# Designing a minibinder for ribosome-recycling factor

The target is ribosome-recycling factor from candidate-phyla bacteria.

Target sequence: MENIIKSLKEKLQKAKEFFENEIATVRTGRANSILVEDIRVDVYGSPMRIKDIASITIPDATSISVSPWDKSNLKPIETSIQNANLGVGVVNNGETIRVVLPELSLERREEMKKVVLKKCEEAKIAMRNSRREAMDEAKKKEKEVGEDAVERIEKEIQQALDKAIEELDNITERKNKEISG

Starting binder: SKDEELLARMAEAVKSFRKYAKQAKDPEERREIRRKFEILLFLLAKGVSPRNARLVQKYYREVRDFQ

Here is the predicted structure of the unmutated complex.
Amino acid sequence: MENIIKSLKEKLQKAKEFFENEIATVRTGRANSILVEDIRVDVYGSPMRIKDIASITIPDATSISVSPWDKSNLKPIETSIQNANLGVGVVNNGETIRVVLPELSLERREEMKKVVLKKCEEAKIAMRNSRREAMDEAKKKEKEVGEDAVERIEKEIQQALDKAIEELDNITERKNKEISG
Amino acid sequence: SKDEELLARMAEAVKSFRKYAKQAKDPEERREIRRKFEILLFLLAKGVSPRNARLVQKYYREVRDFQ
């Protein structure tokens, strides 16, 4: 019975973390290294993350500077960023790559907000499935632990879900305010 | 030649390491920068002929011993 709540809370936390990771790269108009740092670049015979082959700095609020440690990687890095379709400008000056975040149009901002909302709903669906699994596990133990114990656990399951949903809604609201500027 | 190109890229990497290691905010960040550059040098060195092993080792020591 105690393992049911622990397992549920772990699954809810994983769904929340997945959601947070999914929206972290949704553009807000402000420069952040997370936009590019995990992009894979085929160099040295394997896919390498940008943060493992270059220094990434934020020289101002609207640009990201990527300085490869091995200048031979300039073109592969430039190409990989372009192919990521981030809606950014990419400038290669032969020494560094400047990623420029142009101002998002109102239409583009609304599109980004819809993406965040869709991801939030997908996370809620995953959370509701975890709730169903936990409720089913609790019901299977009714003959062993009795009706009162099952009712208590079911209440805890619902409370854990309600808290997790509230956290998702708060994260979504904060992200969408950032997108609006 | 391939050796000359790879050795030039290693020398450039050592220069970059010195720049970024000096800019490190604390010893943990410096240690992480050193680790990443050691990996980079290893990847570049894989293609260098054994006849240039002394210069390759020189570049490794420059990163390892930097302070």

Every structure and outcome here is a prediction, and none rests on measured binding.

## Binder helices 1 and 2

Q: In trial 1, what would you expect S16K and Y20H, in helix 1, to do to binding?

A: Probably weaken it relative to the reference, the best design so far, which here is the starting binder. Neither design has a reliable position on the target, so contacts cannot explain the difference.

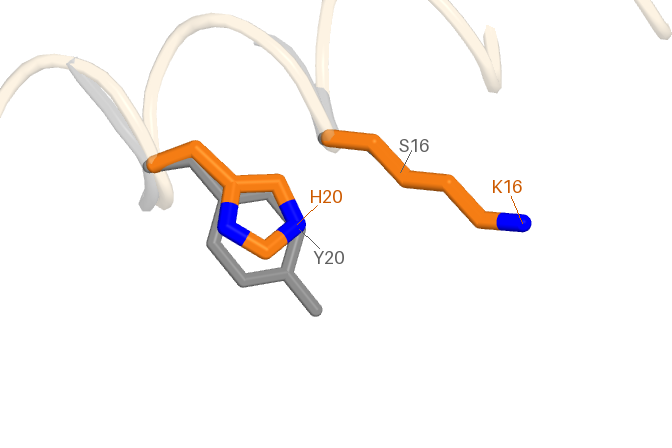
Y20H and S16K, with the old binder overlaid on the new pose, old side chains in gray and new in orange; target residues, blue in close-ups, are too distant to appear. In every panel, a dashed line is a polar contact in that particular model; the text counts only contacts that most of the models share.

Q: What happens to affinity when trial 2 introduces I33D and G47K into helix 2?

A: Predicted affinity falls. Both mutations add charge, but with the binding mode still unresolved, neither can be tied to a target residue.

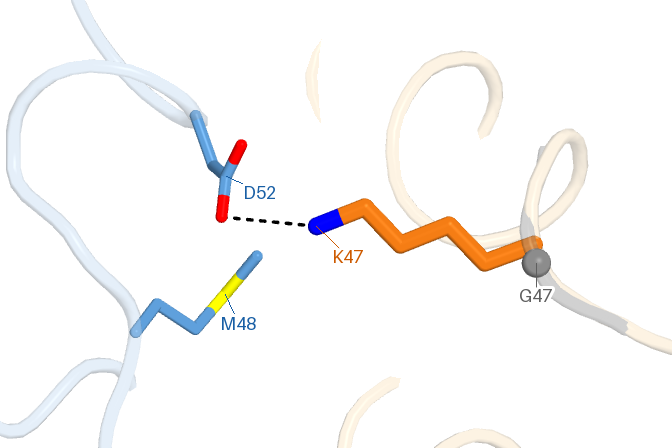
G47K with target M48 and D52, the old binder overlaid on the new pose.

Q: Is the trial 3 variant, E12L, Y20W and L40H, a tighter or a looser binder than the reference?

A: Looser, by prediction. Helix 1 becomes more hydrophobic and helix 2 more polar, and no clear interface emerges.

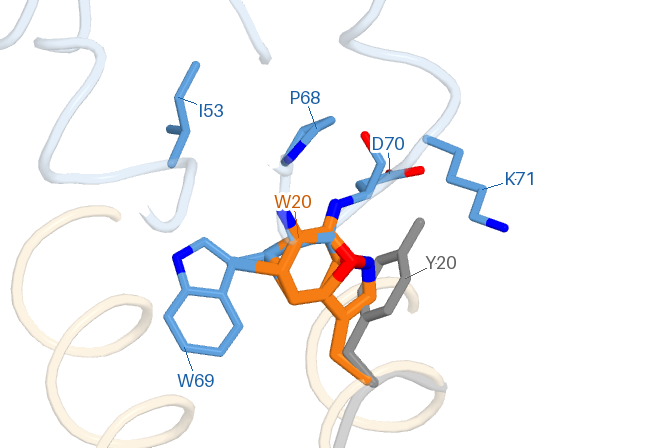
Y20W with target I53, P68, W69, D70 and K71, the old binder overlaid on the new pose.

Q: Trial 4 makes A13S and Y20F. Which binds more tightly, variant or reference?

A: The reference is expected to. The variant gains a hydroxyl at position 13 and loses one at 20, but its placement is too uncertain to interpret either change.

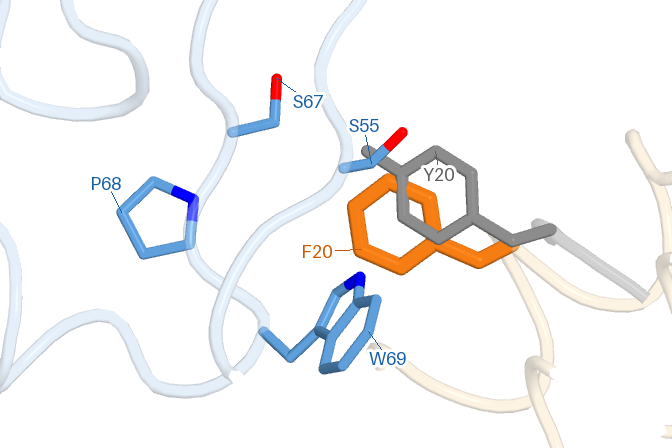
Y20F with target S55, S67, P68 and W69.

## Binder positions 36 to 44 and their helix 1 partners

Q: How should L40N and L44T, in trial 5, affect binding strength?

A: They probably weaken it. Two helix 2 leucines become polar, which may remove useful hydrophobic surface, though there is no dependable pose to check this against.

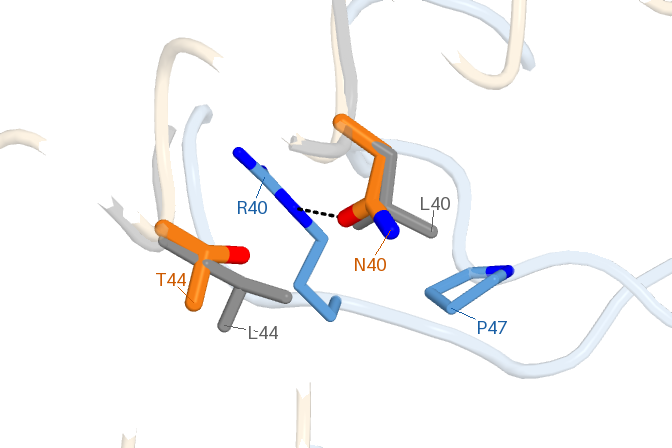
L40N and L44T with target R40 and P47, the old binder overlaid on the new pose.

Q: Where does affinity go with F37V and L40I in trial 6?

A: Predicted affinity rises sharply, and this variant becomes the reference. A well-defined interface appears for the first time. Binder V37 rests against target W69, while binder I40 meets target Y44, I53 and W69. These compact, branched side chains plausibly fit around the tryptophan's broad ring better than their predecessors, although the pair shares the credit.

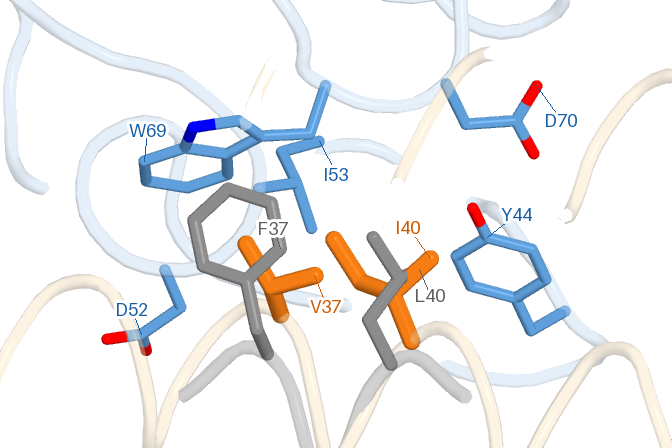
L40I and F37V with target Y44, D52, I53, W69 and D70.

Q: Trial 7 combines E12D with I40L. Does it bind more tightly or more loosely?

A: Far more loosely in the model. Binder E12, in helix 1, forms a salt bridge with target K71, whereas the shorter aspartate only grazes target W69. The restored leucine reaches the same target residues as isoleucine, but binder I33 loses its contact with W69. The missing bridge, altered packing or both could be responsible.

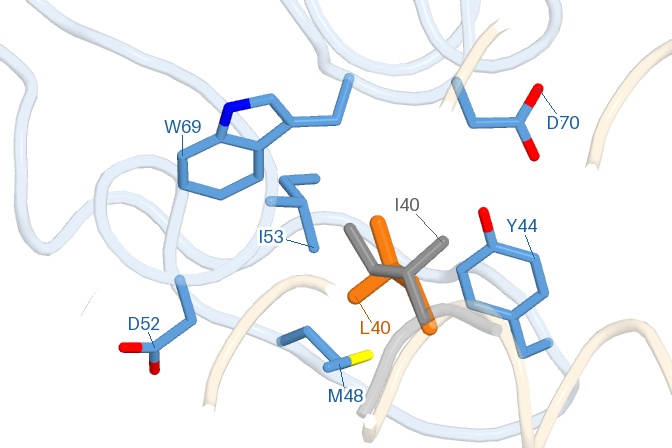
I40L with target Y44, M48, D52, I53, W69 and D70.

Q: Compare trial 8, carrying K36L, V37A and I40V, with the reference. Which holds the target better?

A: The reference, by a wide predicted margin. Binder K36 hydrogen-bonds to the backbone of target K51 and lies against K51, D52 and W69. Leucine's side chain cannot make that bond, and the other mutations trim hydrophobic groups beside target W69. The variant no longer has a defined binding mode.

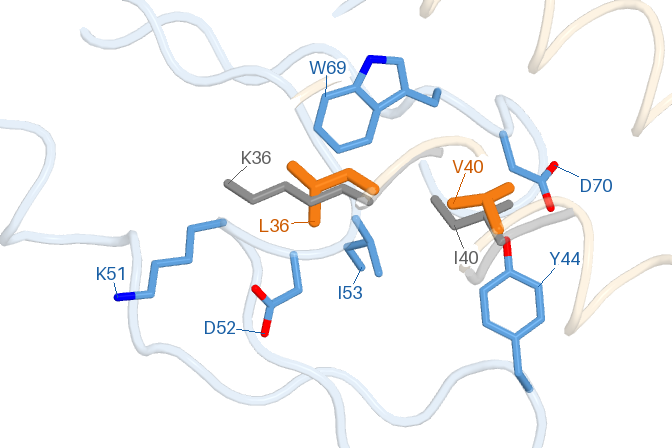
I40V and K36L with target Y44, K51, D52, I53, W69 and D70, the variant overlaid on the earlier pose.

## Helix 1 side chains and their helix 2 partners

Q: What would you expect from F17R, Y20F and V37A in trial 9?

A: Probably much weaker binding. Binder Y20 lies against target S55 and S67 and hydrogen-bonds to S67, which phenylalanine's side chain cannot do. F17R puts a charge where the binder brushes target W69, and V37A shrinks another contact with that ring. Any of these might explain why the pose becomes uncertain.

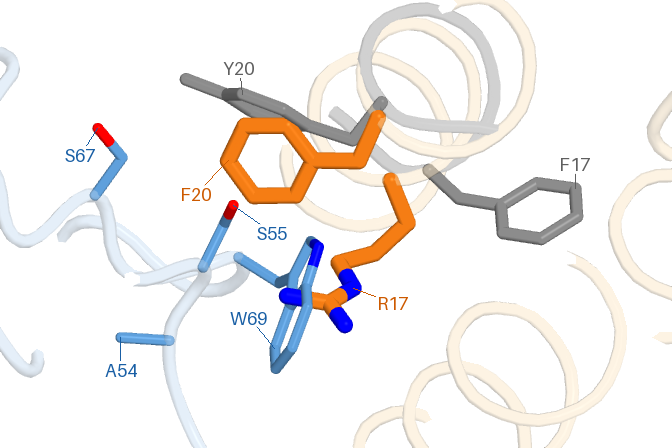
Y20F and F17R with target A54, S55, S67 and W69, the variant overlaid on the earlier pose.

Q: How does affinity respond to R9T and K36H in trial 10?

A: Computed affinity drops steeply. Binder R9 touches target D70 and S72, forming a salt bridge with the first and a hydrogen bond with the second. Threonine lacks both the charge and the reach, and histidine may be too short to replace K36 at the target K51 backbone. No reliable pose remains.

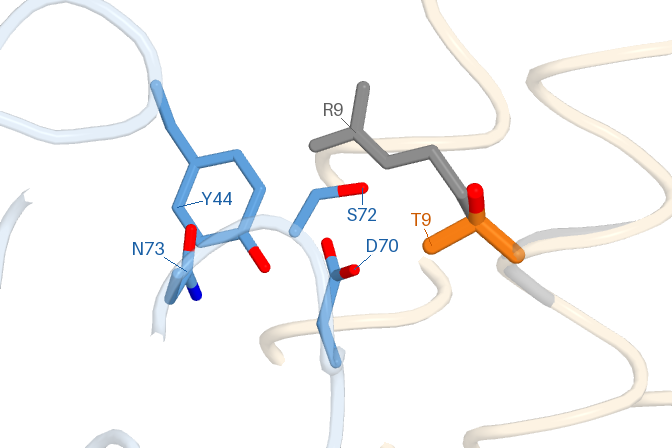
R9T with target Y44, D70, S72 and N73, the variant overlaid on the earlier pose.

Q: With S16K and E38S, is trial 11 tighter or looser than the reference?

A: It is predicted to be tighter, and both mutations are carried forward. Binder S16 simply touches target W69. Lysine keeps that contact and adds hydrogen bonds to target S67 and the P68 backbone. Position 38 has no lasting target contact in either design, so K16 is the likelier contributor, though it is not tested alone.

Binder L44 also gains contact with target D70, while binder E12 loses its K71 salt bridge and sits near the like-charged target E95. That bridge therefore looks dispensable. S16K also appears in the unsuccessful trial 1, suggesting that its value depends on the surrounding sequence.

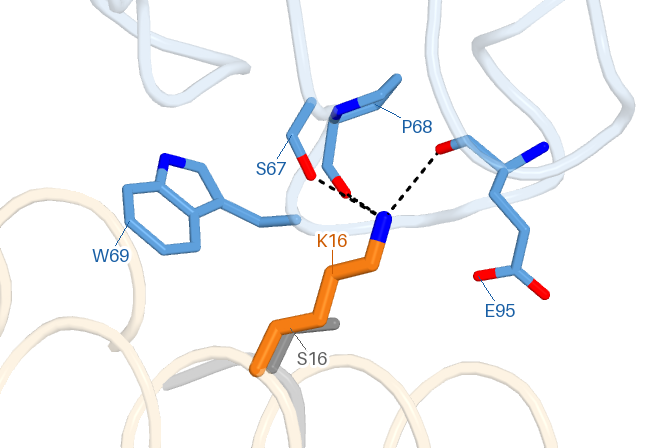
S16K with target S67, P68, W69 and E95.

Q: Which binds more tightly, the reference or trial 12 with F17Y and V37A?

A: The reference is heavily favored in the prediction. Tyrosine adds a hydroxyl to a ring that only skims target W69, alanine cuts back V37's contact with it, and the pose becomes unreliable. All three variants containing V37A fare much worse, which points toward keeping valine, although each has other mutations.

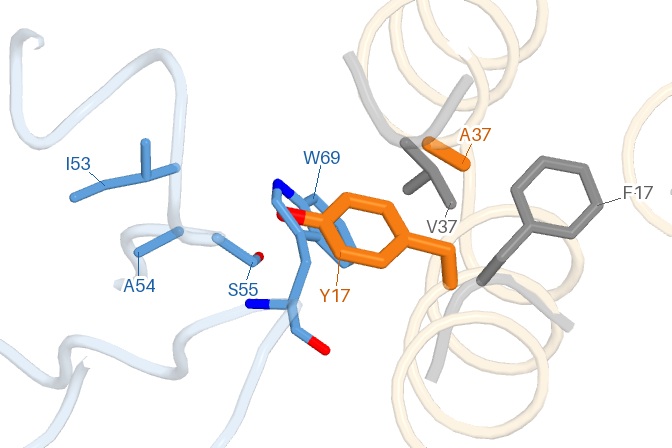
F17Y and V37A with target I53, A54, S55 and W69, the variant overlaid on the earlier pose.

## The binder face opposite target W69 and D70

Q: What are A13Q, F17Y and I33V likely to do to binding in trial 13?

A: Probably weaken it greatly. Binder A13 and F17 lightly touch target W69, and binder I33 sits against it. Making the first two more polar and the third smaller may spoil the hydrophobic surround of that ring. The variant cannot be placed with confidence.

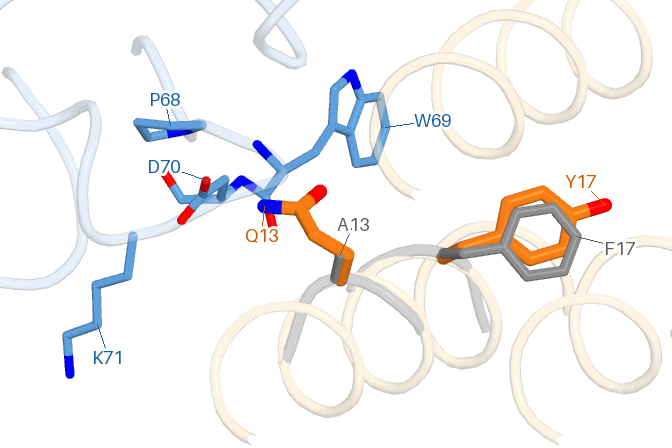
A13Q and F17Y with target P68, W69, D70 and K71, the variant overlaid on the earlier pose.

Q: What becomes of affinity when trial 14 introduces R9Y, I40T and L44Y?

A: It is expected to fall a long way. R9Y removes the charge that pairs with target D70. I40T brings a hydroxyl to a hydrophobic patch formed by target Y44, I53 and W69, and L44Y adds bulk where the binder meets target Y44 and D70. The defined interface disappears, with no single mutation clearly to blame.

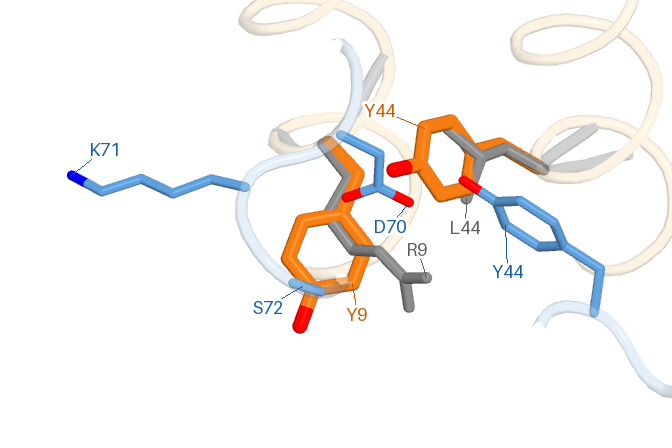
R9Y and L44Y with target Y44, D70, K71 and S72, the variant overlaid on the earlier pose.

Q: Do A13V, R31E and Y60K make trial 15 a tighter or a looser binder?

A: Tighter, as modelled, and this variant becomes the reference. Where binder A13 just reaches target W69, valine nestles against both W69 and D70, plausibly filling spare room. Positions 31 in helix 2 and 60 in helix 3 have no persistent target contacts before or after, though they could act indirectly.

Binder K16 now also lies against target P68, and E12 is no longer close to target E95. Binder I40 loses contact with target Y44, and R9 stops packing against target D70 while keeping the salt bridge.

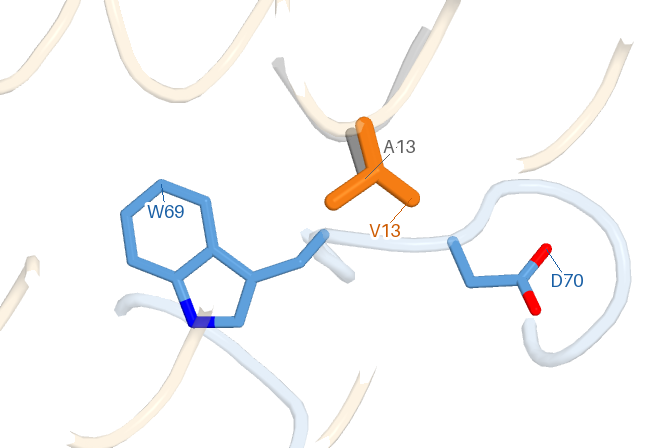
A13V with target W69 and D70.

Q: Set trial 16, R9M and L44A, beside the reference. Which is the stronger binder?

A: The reference is predicted to be far stronger. Methionine is long but uncharged, so it cannot reproduce R9's salt bridge to target D70 and is a poor hydrogen-bond partner for target S72. Alanine probably falls short of target Y44, which binder L44 touches. The variant has no settled position on the target.

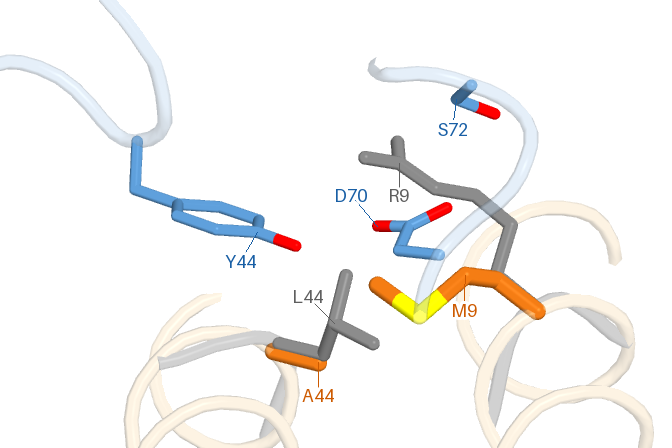
R9M and L44A with target Y44, D70 and S72, the variant overlaid on the earlier pose.

## The whole interface

The best design comes from trial 15 and carries A13V, S16K, R31E, F37V, E38S, L40I and Y60K. Its modelled interface is confident, and it is predicted to bind far better than the starting design.

Final binder: SKDEELLARMAEVVKKFRKYAKQAKDPEEREEIRRKVSIILFLLAKGVSPRNARLVQKYKREVRDFQ

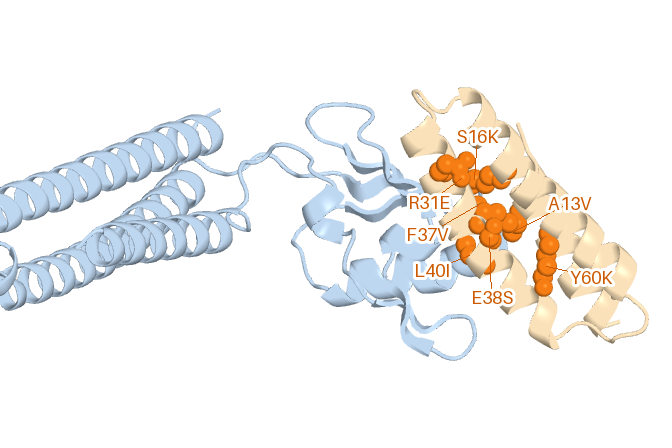
The final complex, with the target in pale blue, the binder in pale orange and side chains that differ from the start as orange spheres.

The predictions favor a binder that surrounds target W69 with branched hydrophobic side chains: V13 from helix 1, and I33, V37 and I40 from helix 2. Binder I40 also covers target I53. Further along, binder L43 meets target Y44 and M48, and binder L44 meets Y44.

Around this core, the predictions favor long side chains that donate hydrogen bonds. Binder R9 pairs with target D70 and S72, K16 with target S67 and the P68 backbone, Y20 with target S67, and K36 with the target K51 backbone.

The changes to avoid, on these predictions, are shrinking the hydrophobic core residues or making them polar, replacing binder F17 with a more polar residue, and giving up R9, K36 or the Y20 hydroxyl. Because every trial combines mutations, these preferences are better supported as a set than one by one.